Mutating a minibinder against a Corchorus olitorius methyltransferase

The target is a SAM dependent carboxyl methyltransferase from Corchorus olitorius.

Target sequence: MAKEVKEMLFMNKGDGENSYVKSSGYTVPKLTNGEGLPLNKGKIYISKTSLPAVSKAYLSQFQQDFLSFLRCRSSEMVTNGRMVLIIHGRETKDPADRDGCYVWEVLADAISYMVSQGLIDEEKLDSFNVPYYIASRDEVEDLVKKEGSFTTEFMDIIVINTLDITRSTPEFRAKNLRAFTEPIISYQFGEEIMDKLYDKVKEIIVEDSKLGKESTMGVSTIPVLKKIK

Starting binder sequence: MKTLKELRKEFLEEIKKKLRKIIKENNARIGIYNIGIFSPYPEDDLLAALGGIVIILPENADLEKVRKSVKEFVEELYKLI

Structure prediction before any mutation:
């Protein structure tokens, strides 16, 4: 089913460099210093405590990938054709904004706990960075303009506190977080510790909910792009 | 009580169903997706479906209908999270 969805969602008649794998993927930013040491120790995404080089590397990787994506779509689309994108977004200029980083901070804290218990090697945590970037509307629009094949007809945004539209429990939200994130996390850290890891994730989310510290915000950016060339 | 695997399968099927409806109603193609993440396990790619969907439309598509359907789709996804 997931394979069928991928095939249905990707239509590229080119080969090699313009294959759907290159145009559909976000590569992991390289986050090591000149000696090959990790720049983002203890974190798996951008954090408020990360060095500025970390967010710059994430943005740089997103810029390369999104420009490549636009070029591939430009070669596939007819003039005046349109595409609608549904991507995660943020309203703030700060890529370390709590609402966008919360999921990854919880996971990093849970993994750090497992490291402290001797269940995960610290090196595996320190070398892992999520292949993911939450761009602002301006960052997306700037890249559309830079690439030059498309105009933005609409830049819709949806900002939702999920607790305004559902009455889920923090335990339910933790279970859903596991459903969405376990494949990428287990690929890096192994399936055998996932129950323990996500038990810790649940503990953190339940505690954060009690203290009013949980972020339940969702932001999606929905650009409508028209091909002009 | 639903297992985690069953829950993931249900989410993915609901996402696919709504995308197929948008495709059919608008003579659209779903193009490339997963702008933000690439999973080595495609059958379990729920995170990618949330953060990188592309819908390619013909020139004559009803943009207001599409935008409404897409907004409803996104709101429904956030109800599940």
């Amino acid at each position: 089913m997931a394979k069928e969805v991928k095939e249905m969602l990707f239509m590229n008649k080119g080969d090699g460099e313009n294959s759907y794998v290159k145009s559909s993927g976000y590569t992991v930013p390289k986050l090591t210093n000149g000696e090959g040491l990790p720049l983002n120790k203890g974190k798996i995404y951008i954090s408020k405590t990360s060095l500025p080089a970390v967010s710059k590397a994430y943005l740089s990787q997103f810029q390369q990938d999104f420009l490549s994506f636009l070029r591939c779509r430009s070669s596939e689309m007819v003039t005046n054709g349109r595409m609608v994108l549904i991507i995660h977004g943020r309203e703030t200029k700060d890529p370390a904004d709590r609402d966008g980083c919360y999921v990854w901070e919880v996971l990093a804290d849970a993994i750090s706990y497992m490291v402290s218990q001797g269940l995960i090697d610290e090196e595996k945590l320190d070398s892992f960075n999520v292949p993911y970037y939450i761009a602002s509307r301006d960052e997306v629009e700037d890249l559309v303009k830079k690439e030059g094949s498309f105009t933005t007809e609409f830049m819709d945004i949806i900002v939702i506190n999920t607790l305004d539209i559902t009455r889920s429990t923090p335990e339910f939200r933790a279970k859903n977080l596991r459903a969405f994130t376990e494949p990428i996390i287990s690929y890096q850290f192994g399936e055998e510790i996932m129950d323990k890891l996500y038990d810790k994730v649940k503990e953190i989310i339940v505690e954060d909910s009690k203290l009013g510290k949980e972020s339940t915000m969702g932001v999606s950016t929905i650009p409508v792009l028209k091909k002009i060339k | 009580m639903k297992t985690l695997k069953e829950l993931r399968k249900e989410f993915l099927e609901e996402i696919k169903k709504k995308l197929r409806k948008i495709i059919k109603e608008n003579n659209a193609r779903i193009g490339i997706y997963n702008i933000g993440i690439f999973s080595p396990y495609p059958e379990d790619d729920l995170l990618a479906a949330l953060g990188g969907i592309v819908i390619i439309l013909p020139e004559n598509a009803d943009l207001e209908k599409v935008r409404k359907s897409v907004k409803e789709f996104v709101e429904e996804l956030y109800k599940l999270i």

Every structure and binding outcome here is a computed prediction, with no experimental measurement behind it.

Problem. Does the F11W/R67K mutant retain less affinity than the starting binder?

Solution. No, its predicted affinity is about the same, so the start remains the working design. W11 keeps the contacts with target N176 and F180 and adds A179, while K67 loses the arginine's salt bridge to target D156. Gain and loss may cancel.

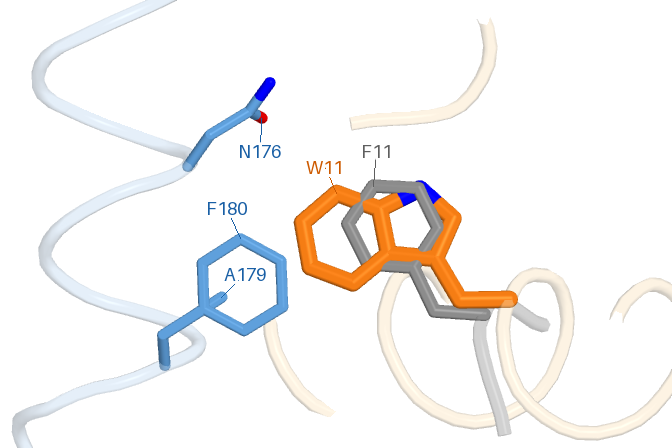
F11W is shown with the old side chain in gray, the new in orange, and target N176, A179 and F180 in blue. Dashes in these pictures mark polar contacts in a single prediction; some don't hold up in repeat predictions, and the text doesn't count them.

Problem. Should L47F and I53V go forward into affinity maturation?

Solution. They are optional; predicted binding seems unaffected, and neither is kept. In the binder's second helix, L47 only grazes target F180, whereas F47 meets W104, Y132 and F180. V53 preserves the strand pairing with target I86. The added aromatic contacts bring no evident benefit.

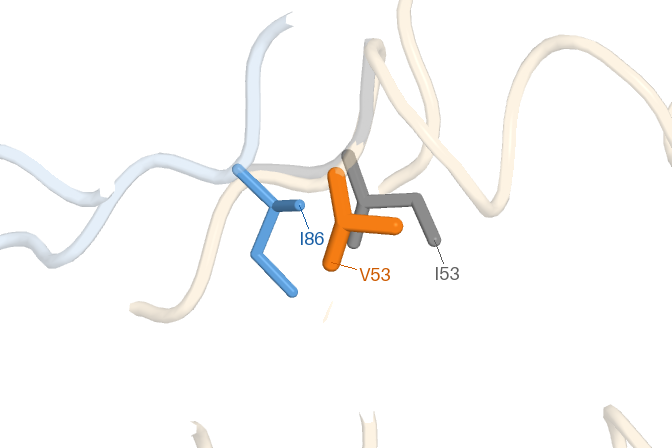
I53V is shown beside target I86.

Problem. Would the E13D/I35F mutant outcompete the working design?

Solution. Plausibly not; they are predicted to be evenly matched, and the working design stays. Neither acid at binder position 13 steadily touches the target. Loop residue I35 skims target S24 and Y26, while F35 lies against F66, F69 and I87. The contacts do not explain why this hydrophobic match yields nothing.

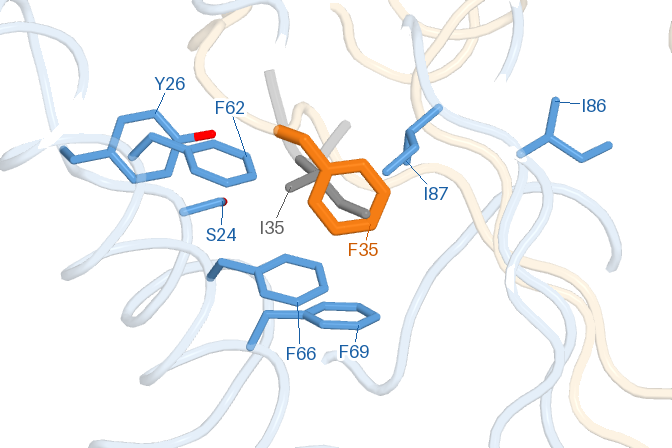
I35F is shown with target S24, Y26, F66, F69 and I87.

Problem. What do E75N and I81V do to the strength of the complex?

Solution. Nothing notable in the prediction, so both are left out. N75 largely gives up the glutamate's contact with target I160, while the binder's terminal V81 keeps target F180 and adds T162. The binder shifts, apparently into an equally good position.

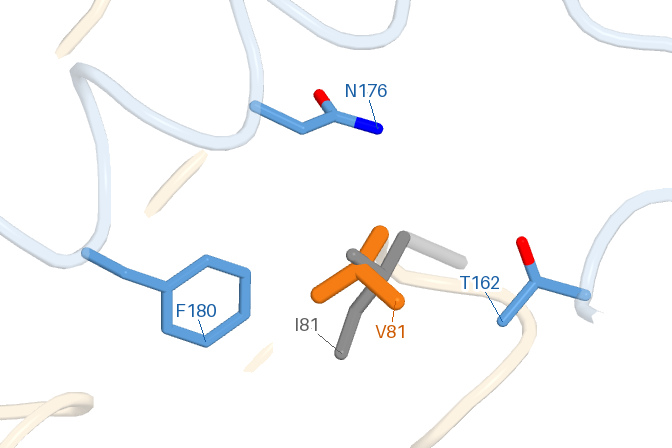
I81V is shown near target T162, N176 and F180.

Problem. Does the F11K/I37L mutant retain less affinity than the working design?

Solution. No, it is predicted to hold more, and it becomes the working design. In the binder's first helix, K11 trades packing against target N176 and F180 for a hydrogen bond to N176. Loop position 37 moves from target I184 to Y132. As the binder resettles, its G36 and F38 form backbone hydrogen bonds with target Y133 and P131. This loop pairing may explain the gain, though neither mutation can be credited alone.

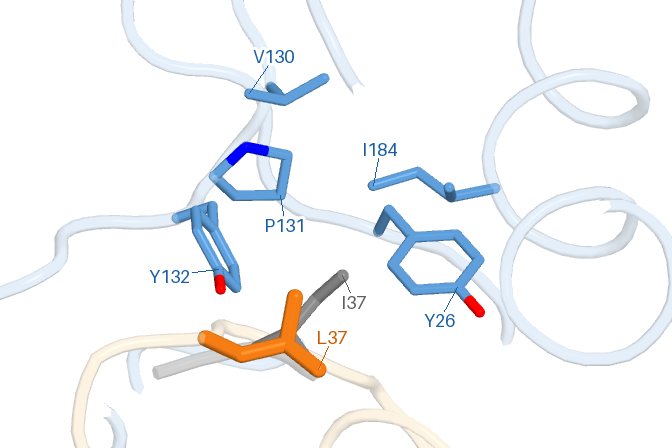
I37L is shown with target P131, Y132 and I184.

Problem. Should K11F and F38P go forward into affinity maturation?

Solution. They are optional; computed binding hardly changes, and they are set aside. F11 again rests against target N176 and F180. P38 still touches target P131 but loses Y20 and D65, along with the backbone hydrogen bond to P131, consistent with proline's missing amide hydrogen. New contacts, such as binder L37 with target W104, may compensate.

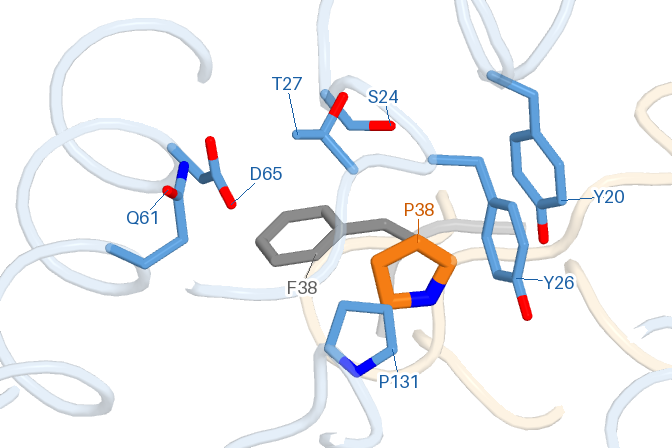
F38P is shown with target Y20, D65 and P131.

Problem. Would the L50A/I53V mutant outcompete the working design?

Solution. No, it is predicted to lose and is discarded. Binder L50 lies against target H88 and F180, which the short alanine scarcely reaches, and the binder shifts. V53 keeps its contacts with target I86 and was tolerated alongside L47F, so losing the leucine is the likelier cause.

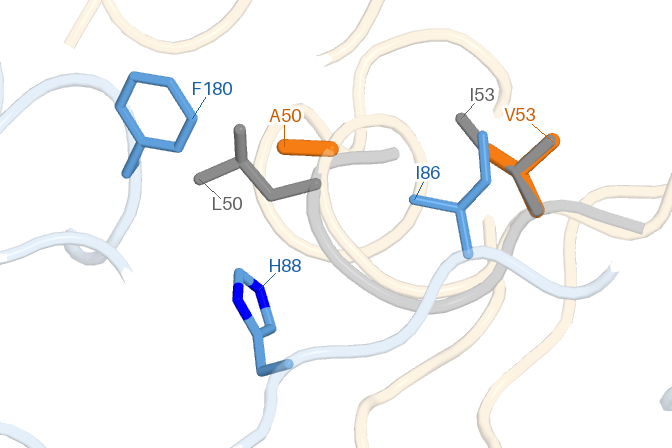
L50A and I53V are shown with target I86, H88 and F180.

Problem. What do I30V and I32F do to the strength of the complex?

Solution. They strengthen the modelled complex, and both join the working design. In the binder's first strand, I30 only brushes target V5 and M8, and I32 touches L9. After mutation, V30 makes backbone hydrogen bonds with target M8 and F10, and F32 with target F10 and N12. Both side chains meet target L9, and F32 also covers M11. Valine and phenylalanine suit strands, and together they seem to secure pairing with the target's N-terminal stretch.

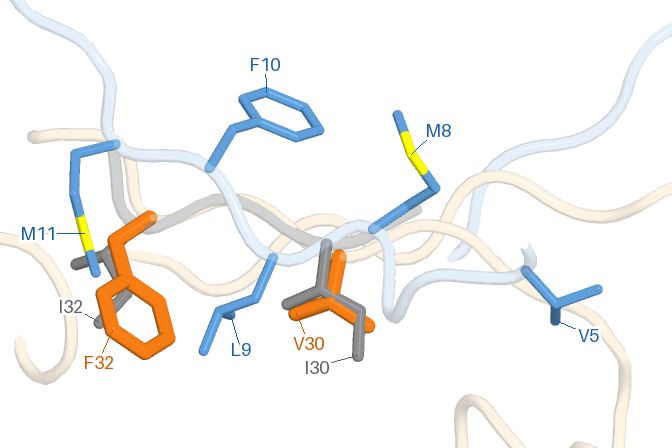
I30V and I32F are shown along target M8, L9, F10 and M11.

Problem. Does the K11Y/I81F mutant retain less affinity than the working design?

Solution. Yes, it is predicted to retain less and is dropped. Y11 still hydrogen-bonds to target N176, and both new rings touch target F180, as the old side chains do. Elsewhere, binder L7 loses target A179, and binder R8 and P40 lose target P183. The extra bulk may disturb the fit along this target helix.

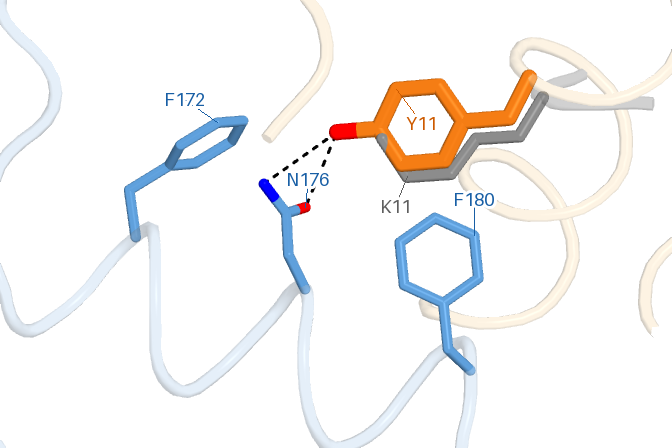
K11Y is shown with target F172, N176 and F180.

Problem. Should L4Y and L7M go forward into affinity maturation?

Solution. No; they seem to undermine predicted binding. In the binder's first helix, Y4 keeps target R178 and A179 but exchanges E182 for K175, while M7 adds target N176 to K175 and A179. The leucines may fit this surface better, although the contacts give no clear reason.

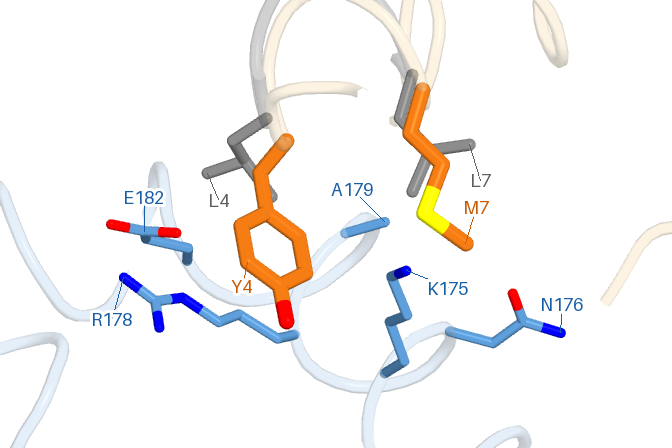
L4Y and L7M are shown with target K175, N176, R178, A179 and E182.

Problem. Would the I35L/R67Q mutant outcompete the working design?

Solution. No, it is expected to lose, so the working design stands. Binder I35 now sits among target F62, F66, F69 and I87, and leucine loses F62. Neutral Q67 keeps target F154 but cannot form the salt bridge to D156. That bridge also disappears in F11W/R67K without a net penalty, which hints at position 35 without isolating it.

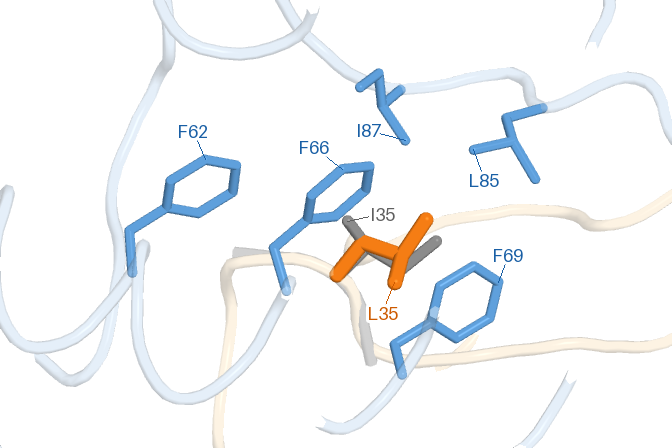
I35L is shown among target F62, F66, F69 and I87.

Problem. What do D45E and L80I do to the strength of the complex?

Solution. Nothing notable is predicted, and neither is adopted. E45 stays against target M11 but loses the aspartate's salt bridge to K13. Binder position 80 loses its backbone hydrogen bond to target N176, but neighboring I81 picks one up, perhaps softening the change.

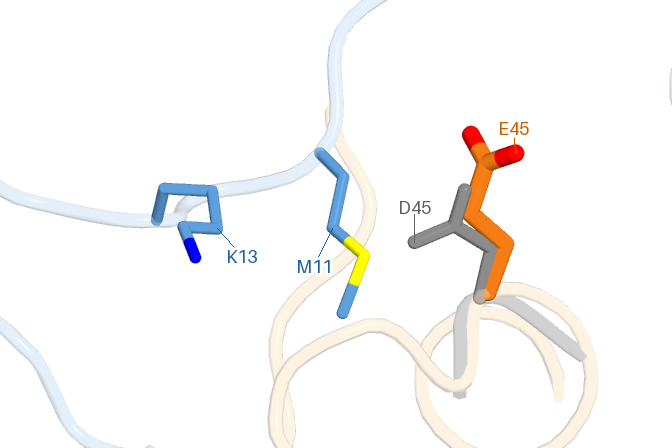
D45E is shown beside target M11 and K13.

Problem. Does the D45Y/Y78Q mutant retain less affinity than the working design?

Solution. Yes, computed affinity falls, and the mutant is rejected. Y45 exchanges target M11 and the K13 salt bridge for L9 and Y20. In the binder's third helix, Y78 hydrogen-bonds to target S220 and the V219 backbone; the shorter Q78 bonds to T162 instead. The binder also shifts. Since the K13 bridge is dispensable in D45E/L80I, the missing tyrosine or the new bulk at 45 seems more likely responsible.

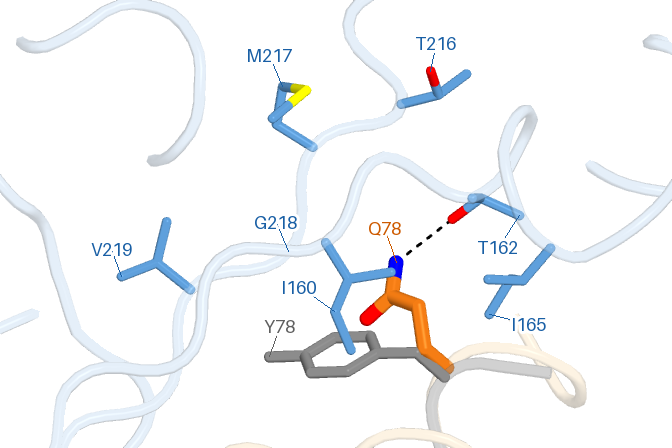
Y78Q is shown with target I160, T162, I165, G218 and V219.

Problem. Should V30T and F32N go forward into affinity maturation?

Solution. No; they appear to weaken modelled binding. T30 touches target E4, V5 and M8, while N32 touches target F10 and M11 and hydrogen-bonds to the F10 backbone. Both lose their backbone-to-backbone pairing and their contact with target L9. Polar side chains probably support this hydrophobic strand pairing poorly.

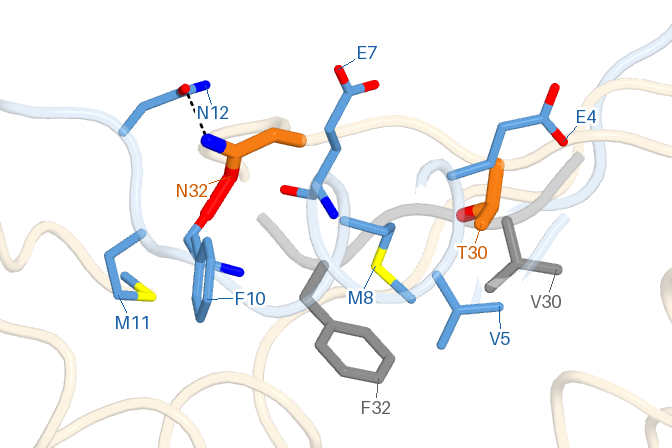
V30T and F32N are shown near target V5, M8, F10 and M11, with the old binder overlaid on the new pose.

Problem. Would the L4M/E43A mutant outcompete the working design?

Solution. No, the prediction has it losing, and it is not kept. M4, like Y4 earlier, exchanges target E182 for K175. A43 loses the glutamate's salt bridge to target K13, and nearby binder P40 parts from target P183, I184 and Y187. Either mutation could be responsible.

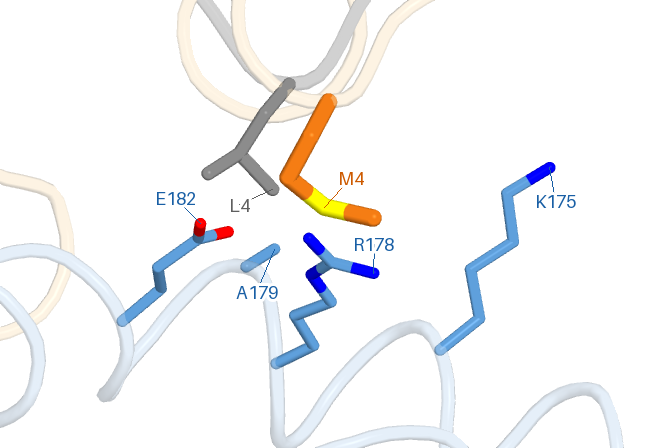
L4M is shown with target K175, R178, A179 and E182.

The best design carries F11K, I30V, I32F and I37L. It is predicted to bind far better than the start, with a confidently modelled interface.

Final binder sequence: MKTLKELRKEKLEEIKKKLRKIIKENNARVGFYNIGLFSPYPEDDLLAALGGIVIILPENADLEKVRKSVKEFVEELYKLI

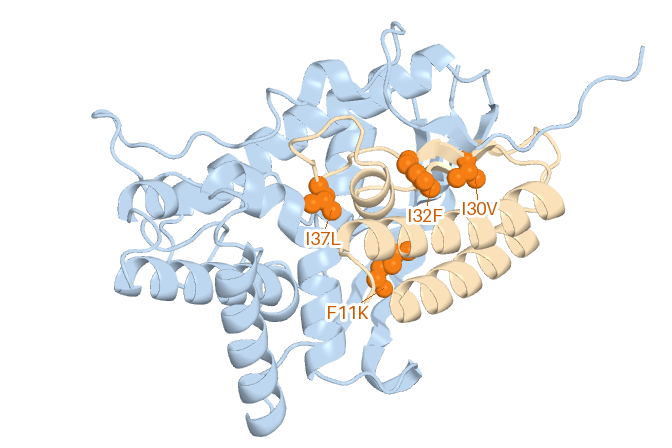
The final complex is shown with the target in pale blue, the binder in pale orange, and side chains that differ from the start as orange spheres.

The predictions favor a binder that pairs backbone with this target in three places: binder positions 30 and 32 with target M8 to N12, the 36 to 38 loop with target P131 to Y133, and the 53 to 57 strand with target R82 to I86. Hydrophobic side chains accompany each pairing, notably binder V30 with F32, L37 (introduced with the hydrogen-bonding K11), and isoleucine or valine at 53.

Around these, the predictions favor binder leucines at 4, 7 and 50 against the target helix spanning K175 to E182, I35 in the target's phenylalanine cluster, and Y78 reaching target V219 and S220. Salt bridges from binder E43 and R67 may help, less certainly. Because mutations come in pairs, individual roles remain inferences. The changes to avoid are polar residues at binder 30 and 32, shorter side chains at 50 and 78, aromatics at 11 and 81 together, and replacement of L4. Extra side-chain contact alone does not reliably improve predicted binding.